# Mutating a nanobody against a PemK/MazF family toxin

The target is a type II toxin-antitoxin system PemK/MazF family toxin from Bacillales.

Target sequence: MSKYSIGEIYDVEVEFDERDGRAKTRPVVIIDVKNGDPIVVLVAALTGQGPKNPPTFFDQYKVALKDWKQAGLKKESFVKSSKTYTFDASSLRTYRGTLSEEDLLMVISNVSNNAESFKLSN

Starting nanobody, numbered sequentially rather than by an antibody scheme: QVQLQESGGGLVQAGGSLRLSCAASGSSSSIGLMTWYRQAPGKQREWVATMIYGRPSMYASSVEGRFTLSRDNAKNTVYLQMNSLKPEDTAVYYCNLYQNLQFYWGQGTQVTVSS

Predicted complex (target, then binder):
């Protein structure tokens, strides 16, 4: 039985699962749960590497969150949908908040398009 | 291959009730997230309600208090109970399943509410 729901945001230590040069606690959004294990995408602050105008190729994997404050985030933020991560069922401990319905649907739609595009191209 | 089968639509008088069903087959996974949309002629498709496992269901303001989501996990089916129906609820209702990082759509079921 999973304690996680799609759309929930947790803090994780990313130094063990991400090579970004700095070990930090990062928020992640749950986008699926399989066998109790959450599958997540990373959240990043928009002041960093947010989407550009006009969008570059990599910006297709960045989803800006409209209701970031309601979701419990401290800064304007986006989701990086280009890579997913799987954690074991007990490893996410610090609940931060939950995405609004609109933001969640945008995120999982973006994730779905990336997965479908990968299948078609290969 | 996941397939969705919608049922329960029909013609009903204003103030009446209908229960729509959306049954998922061809998948071994339980339903984690399922959404009902509706589309009236000449209008854009609109969100109606979303069921997410482990959380209270969410409803559009136009249907809140009148529509209720429920599910039968053994049958892998989500239900939309529609009470106090109004002519403006007339539309084709579509269920949408999010599973395995993908979306699946039903064919739709017509609901017609006469005055």
């Amino acid at each position: 039985m999973s304690k996680y729901s799609i759309g929930e945001i947790y803090d994780v230590e990313v130094e063990f699962d991400e090579r970004d040069g700095r070990a930090k606690t990062r928020p992640v959004v749950i986008i699926d749960v399989k066998n109790g294990d959450p599958i997540v995408v990373l959240v990043a602050a928009l002041t960093g590497q947010g989407p550009k105008n006009p969008p570059t190729f990599f910006d297709q994997y960045k989803v800006a969150l409209k209701d970031w404050k309601q979701a419990g985030l401290k800064k304007e933020s986006f989701v990086k949908s280009s890579k997913t991560y799987t954690f074991d069922a007990s490893s996410l401990r610090t609940y931060r908040g939950t995405l609004s319905e609109e933001d969640l649907l945008m995120v999982i739609s973006n994730v779905s398009n990336n997965a479908e595009s990968f299948k078609l191209s290969n | 291959q996941v397939q969705l089968q919608e049922s329960g639509g029909g013609l009903v008088q204003a103030g009446g009730s209908l229960r729509l069903s959306c049954a998922a087959s061809g998948s071994s996974s339980s339903i984690g997230l399922m959404t009902w949309y509706r589309q009236a002629p000449g209008k854009q498709r609109e969100w109606v309600a979303t069921m997410i496992y482990g959380r209270p269901s969410m409803y559009a303001s136009s249907v809140e208090g009148r529509f209720t989501l429920s599910r039968d996990n053994a049958k892998n089916t989500v239900y939309l109970q529609m009470n106090s129906l109004k002519p403006e609820d007339t539309a084709v209702y579509y269920c949408n399943l999010y599973q395995n990082l993908q979306f699946y759509w039903g064919q739709g079921t017509q609901v017609t509410v006469s005055s």

All structures and binding effects here come from computational prediction, not laboratory measurement.

## 1. R55Y

The binder's Arg55, in CDR2, rests against target Ser5 and Thr98 and hydrogen-bonds to the target's Ile6 backbone. The predicted call on R55Y: much worse. No reliable binding pose emerges, so the starting design may depend on contacts that a rigid ring cannot reproduce here.

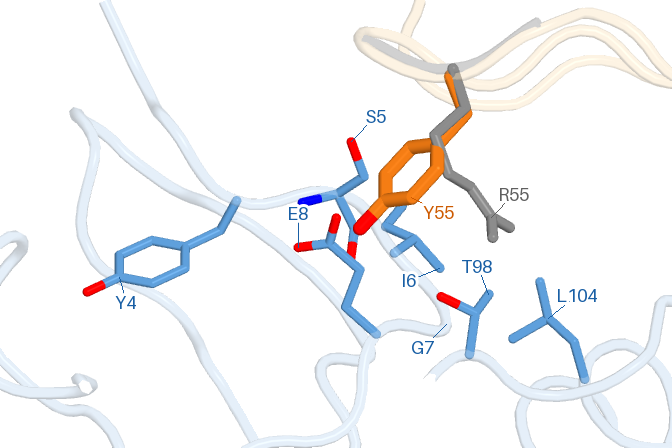
R55Y overlaid on the earlier pose near target Ser5, Ile6 and Thr98, with the old side chain gray, the new orange and target residues blue. Dashes in these pictures mark polar contacts in a single prediction; some don't hold up in repeat predictions, and the text doesn't count them.

## 2. R55G+Y98N

Both Arg55 and CDR3's Tyr98 change. Tyr98 lies against target Ile6 and Ile108 and hydrogen-bonds to the target's Ile31 backbone. R55G+Y98N is expected to lower affinity sharply. The complex becomes uncertain, and either shortened side chain could be responsible.

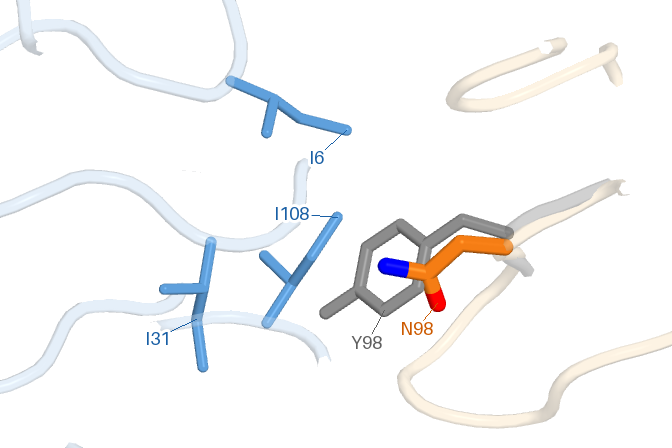
Y98N overlaid on the earlier pose near target Ile6, Ile31 and Ile108.

## 3. G32A+Q102D

CDR1's Gly32 grazes target Ile6, while CDR3's Gln102 brushes target Ser112, Glu116 and Lys119. For G32A+Q102D, the predicted result is a loss relative to the running best.

Ala32 still only grazes Ile6. Asp102 hydrogen-bonds to Ser112 but sits near the like-charged Glu116. The binder also loses Arg55's bond to Ile6 and Leu101's contact with target Val111. Repulsion may contribute, though neither mutation is tested alone.

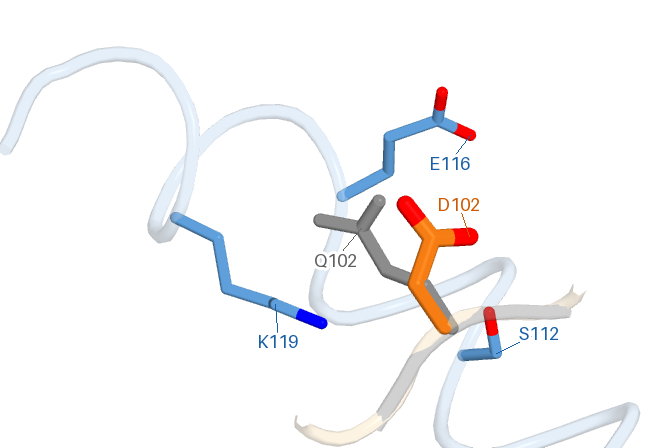
Q102D beside target Ser112, Glu116 and Lys119.

## 4. L101Y

CDR3's Leu101 nestles against target Ile31, Asp32 and Val111, and its backbone hydrogen-bonds to target Ser112. L101Y likely makes a far poorer binder than the running best. It has no dependable pose, perhaps because this site fits a branched aliphatic group better than a large ring.

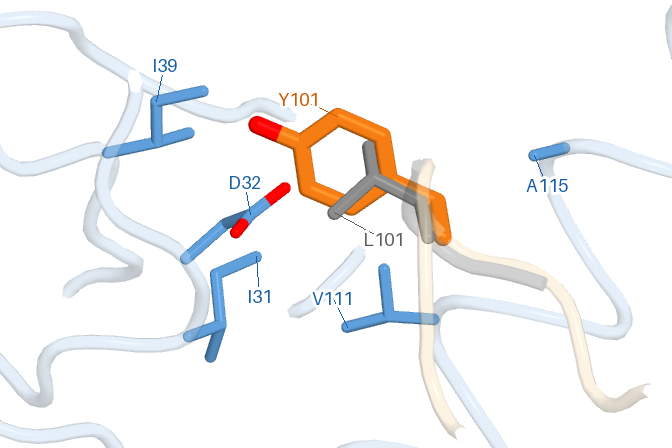
L101Y overlaid on the earlier pose near target Ile31, Asp32 and Val111.

## 5. Y98V

Valine replaces the binder's Tyr98, which touches target Ile6, Ile31 and Ile108. The Y98V variant shows much poorer predicted binding and cannot be placed convincingly. Valine is hydrophobic, but probably lacks the reach, and it has no hydroxyl to offer the Ile31 backbone.

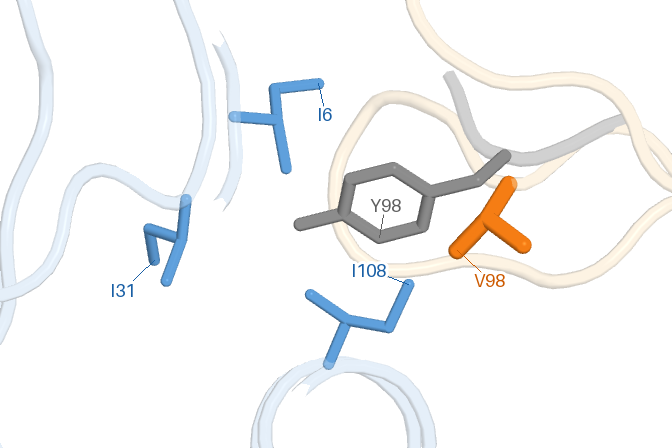
Y98V overlaid on the earlier pose near target Ile6, Ile31 and Ile108.

## 6. Y98V+N100H

The same valine is paired with a mutation at CDR3's Asn100, which hydrogen-bonds to target Lys34. With Y98V+N100H installed, the binder is predicted to be far inferior, again without a trustworthy pose. Y98V does this alone, so we learn only that histidine does not rescue it.

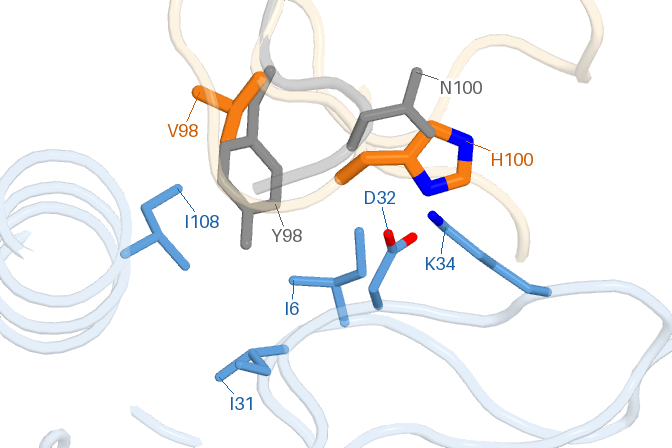
Y98V+N100H overlaid on the earlier pose near target Ile6, Ile31, Lys34 and Ile108.

## 7. Y53Q

CDR2's Tyr53 hydrogen-bonds through its backbone to target Ser5. The predicted call on Y53Q: no real difference. Gln53 keeps that bond, although the binder's Leu101 loses its bond to target Ser112. A backbone contact plausibly tolerates a new side chain. Tyrosine is retained.

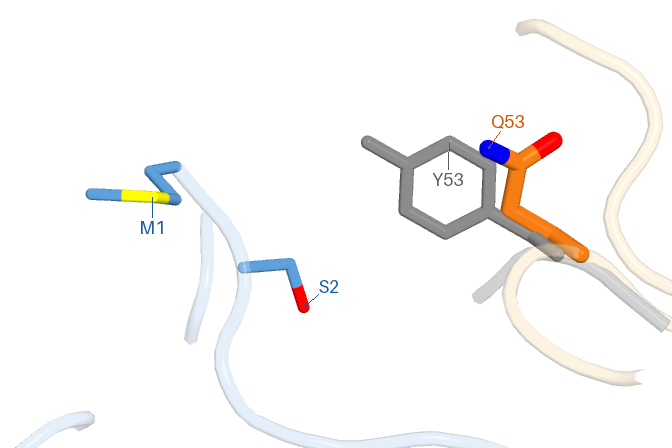
Y53Q beside target Met1 and Ser2.

## 8. R55Y+L101K

This candidate changes binder Arg55, by target Ser5, Ile6 and Thr98, and binder Leu101, by target Ile31, Asp32 and Val111. R55Y+L101K is expected to reduce affinity greatly. No credible pose appears. Lysine may suit a largely nonpolar site poorly, but R55Y alone already accounts for such a loss.

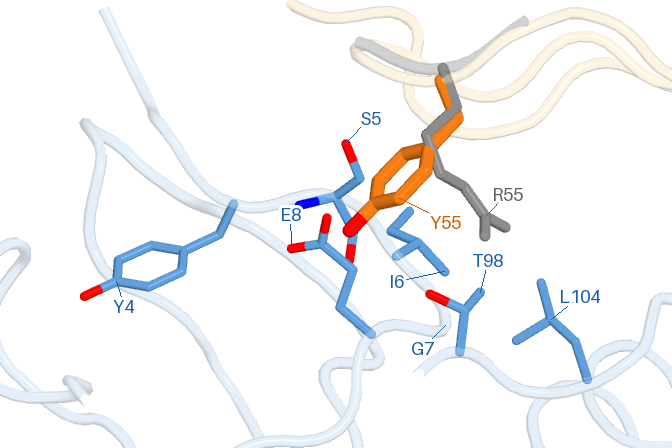
R55Y overlaid on the earlier pose near target Ser5, Ile6 and Thr98.

## 9. Y98G

Glycine removes the binder side chain that spans target Ile6, Ile31 and Ile108. Modelled binding of Y98G shows a large loss relative to the running best, with no settled pose. Removing the ring probably leaves a cavity and may loosen CDR3.

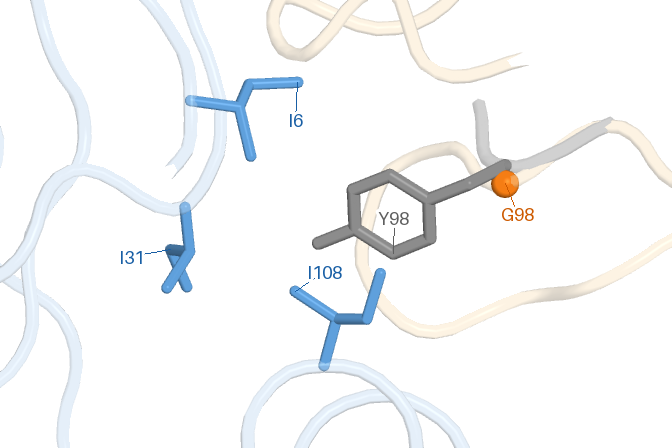
Y98G overlaid on the earlier pose near target Ile6, Ile31 and Ile108.

## 10. R55Y+Q102R

Binder Arg55, bonded to target Ile6, changes along with Gln102, which skims target Ser112, Glu116 and Lys119. R55Y+Q102R is likely a much poorer binder than the running best. Its placement is unresolved, as with R55Y alone, so we cannot tell whether arginine suits the neighborhood of Glu116.

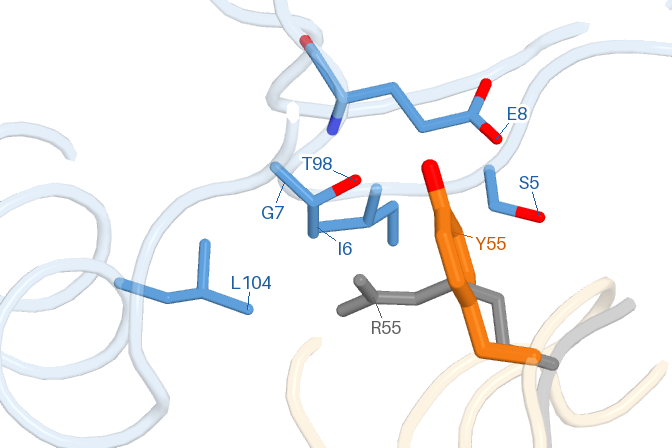
R55Y overlaid on the earlier pose near target Ser5, Ile6 and Thr98.

## 11. T50Y+Y53H

In CDR2, Thr50 lightly contacts target Glu101, and Tyr53's backbone bonds to target Ser5. The T50Y+Y53H variant shows far poorer computed binding and no clear pose. Since position 53 accepts glutamine, crowding by Tyr50 is a reasonable suspect, though unconfirmed.

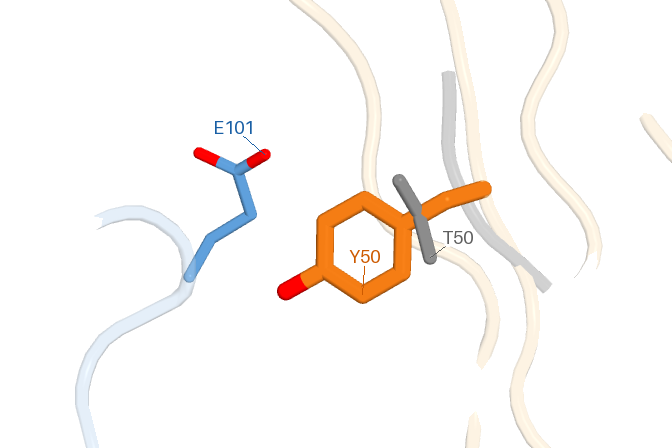
T50Y overlaid on the earlier pose near target Glu101.

## 12. S29D+G32L

In CDR1, Ser29 has no lasting target contact and Gly32 only grazes target Ile6. With S29D+G32L installed, the binder is predicted to be superior, and it becomes the running best.

Asp29 lies against target Lys34 and forms a salt bridge with it, while Leu32 covers target Ile6 and Val33. Binder Tyr53 now leans on target Ser5, and binder Arg55 trades its Ser5 contact for a bond to the target's Leu99 backbone. Binder Trp47 and Leu101 lose contacts with target Glu101 and Ser112, respectively. Both charge pairing and hydrophobic burial could explain the gain.

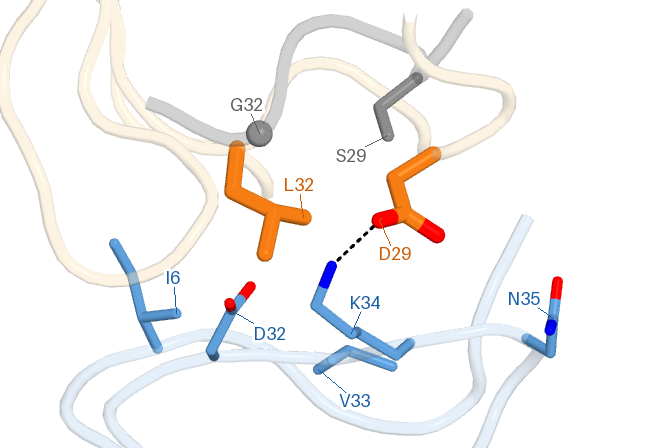
S29D+G32L beside target Ile6, Val33 and Lys34.

## 13. S28R+Y53P

CDR1's Ser28 brushes target Asn35. Binder Tyr53 now touches target Met1 and Ser5 and hydrogen-bonds to target Ser2 and Ser5. The predicted call on S28R+Y53P: much worse.

Neither new residue holds a target contact, and binder Asp29 and Leu32 let go of target Lys34 and Val33. Proline may distort CDR2, but Arg28 could also disturb CDR1.

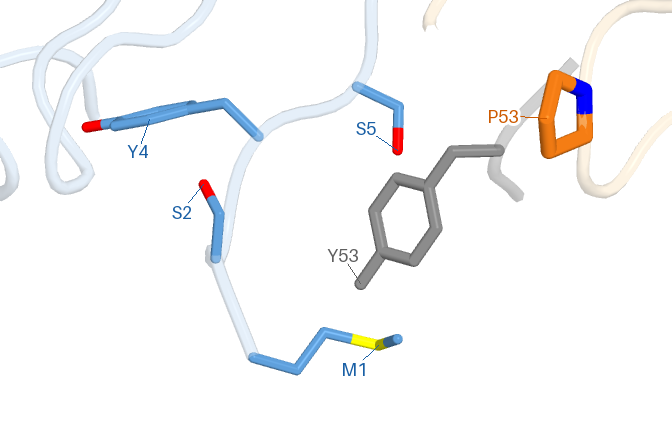
Y53P beside target Met1, Ser2, Tyr4 and Ser5.

## 14. D29N

The binder's Asp29 touches target Lys34 and forms a salt bridge with it. D29N is expected to leave affinity about intact.

Asn29 keeps the contact without the salt bridge. Binder Tyr98 gains packing against target Ile31, while Tyr53 loses packing against target Ser5. The charge thus seems dispensable, hinting that Leu32 or simple contact with Lys34 drives the earlier gain. Asp29 stays.

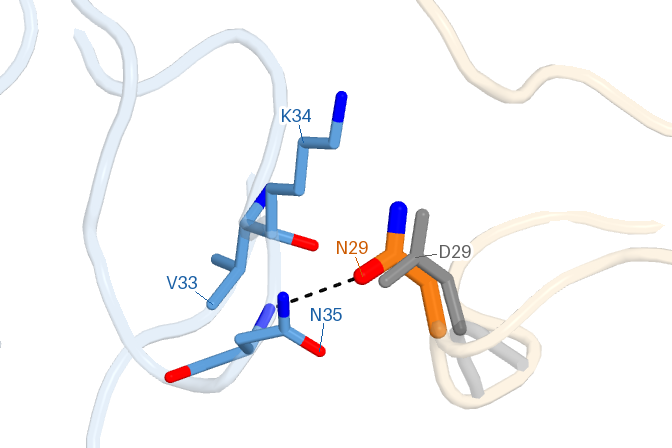
D29N beside target Val33, Lys34 and Asn35.

## 15. Y98L

Binder Tyr98 still touches target Ile6 and Ile108 and bonds to the Ile31 backbone. For Y98L, the modelled result is a large loss relative to the running best, with no reliable pose. Even a sizeable hydrophobe falls short, suggesting that the ring, the hydroxyl or both matter.

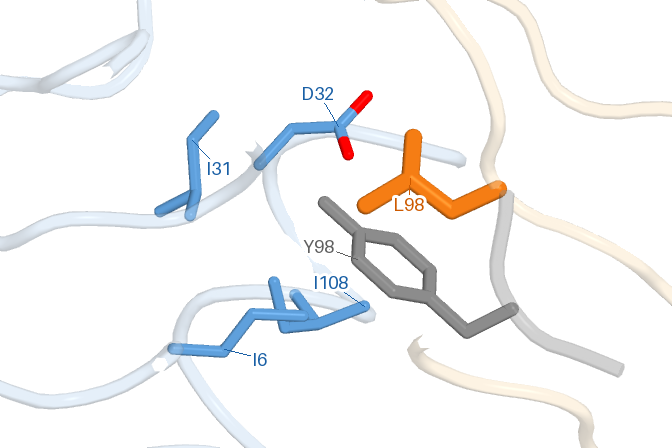
Y98L beside target Ile6, Ile31, Asp32 and Ile108.

## 16. Y98L+L101F

Both CDR3 residues at the target's Ile31 change: Tyr98, which also touches target Ile6 and Ile108, and Leu101, which also touches target Asp32 and Val111. Y98L+L101F is likely a far poorer binder than the running best.

The pose shifts. Leu98 moves onto Ile31 and Asp32, and Phe101 bonds through its backbone to Asp32 while contacting target residues 32–34, 40–42 and Thr86. The binder gains contacts with target Leu104, Leu105 and Ile108, but CDR1 releases target Val33 and Lys34. The new contacts apparently cannot replace the original fit.

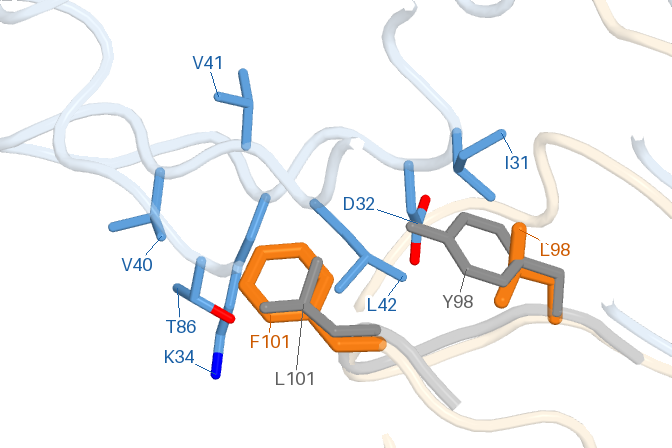
Y98L+L101F near target Ile31, Asp32, Lys34 and Leu42, with the old binder overlaid on the new pose.

## 17. M58R

CDR2's Met58 rests against target Glu101, on a helix. The M58R variant shows better predicted binding and becomes the running best.

Arg58 keeps that contact and adds a salt bridge, and binder Tyr98 gains packing against target Ile31. Arginine probably helps by preserving a long side chain while complementing the glutamate's charge.

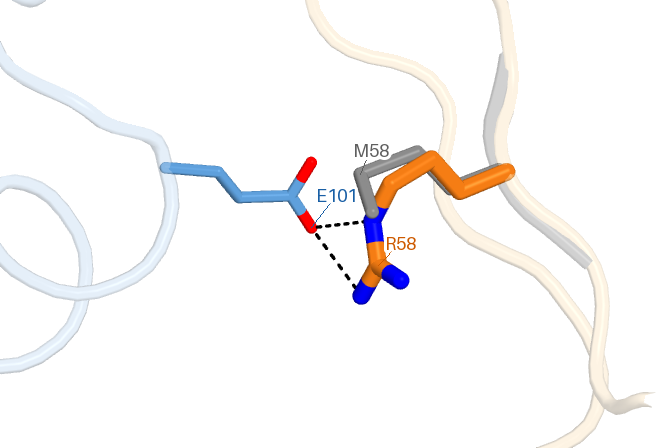
M58R beside target Glu101.

## 18. R55Y

In the running best, binder Arg55 hydrogen-bonds to the target's Leu99 backbone. With R55Y installed, the binder is predicted to be about equivalent.

Tyr55 keeps that bond and lies against target Thr98, Glu101 and Leu104. Binder Leu33 and Ile52 gain contacts with target Ile108 and Leu105, respectively, while Tyr53 loses its bond to target Ser2. This mutation is very damaging in the starting design, so the added anchors may make position 55 more forgiving. Arg55 is retained.

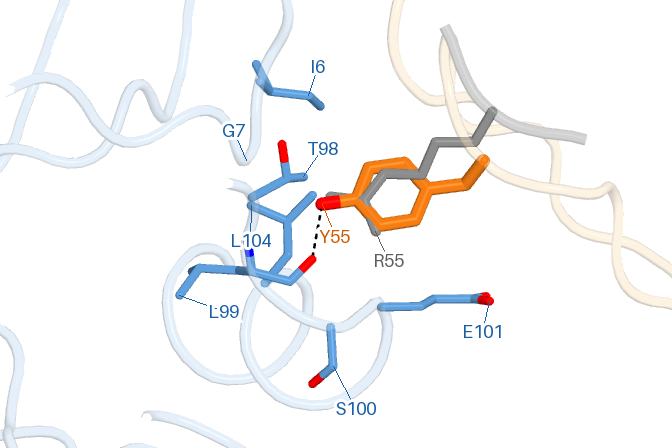
R55Y beside target Thr98, Leu99, Glu101 and Leu104.

## 19. M34L

The binder's Met34, in CDR1, makes no sustained target contact. The predicted call on M34L: no real difference. Leu34 also stays clear of the target, as seems natural for a conservative swap outside the interface. It is not carried forward.

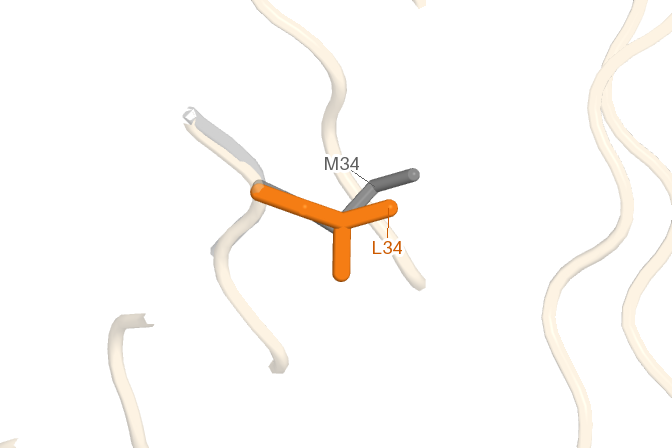
M34L, with no target residue close enough to be drawn.

## What the target wants from a binder

The best design carries S29D+G32L+M58R. It is predicted to bind far better than the start, with a confidently modelled interface.

Its sequence: QVQLQESGGGLVQAGGSLRLSCAASGSSDSILLMTWYRQAPGKQREWVATMIYGRPSRYASSVEGRFTLSRDNAKNTVYLQMNSLKPEDTAVYYCNLYQNLQFYWGQGTQVTVSS

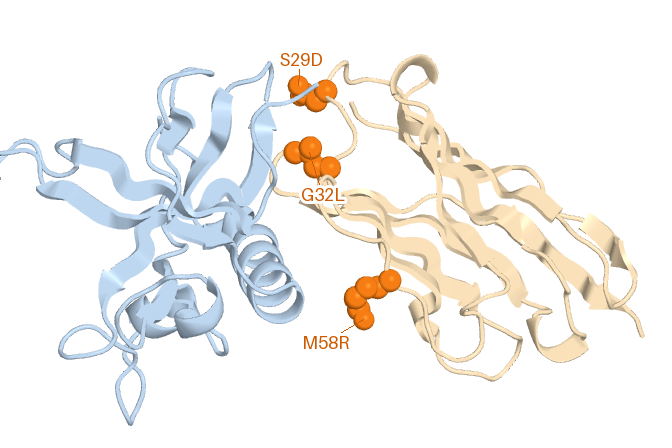
The final complex, with the target pale blue, the binder pale orange and side chains that differ from the start as orange spheres.

The predictions favor hydrophobic coverage of the target's Ile6, Ile31, Val33, Leu104, Ile108 and Val111. In CDR3, keep Tyr98, which packs against Ile31 and Ile108 and bonds to the Ile31 backbone, and keep Leu101 against Ile31 and Val111. Binder Leu32, Leu33, Ile52 and Phe103 complete this surface, although the last three are never varied.

Around it, the predictions favor arginine at binder position 58, opposite target Glu101. Aspartate or asparagine serves at binder position 29, beside target Lys34, which also bonds to binder Asn100. Binder position 53 keeps a backbone bond to target Ser5 with tyrosine or glutamine. Position 55 bonds to the target's Leu99 backbone with arginine or, in the improved design, tyrosine.

The predictions argue against smaller residues at binder position 98 and tyrosine at 101. Less certainly, because they appear only alongside other mutations, avoid proline at 53, a bulky ring at 50 and an acid at 102 beside target Glu116.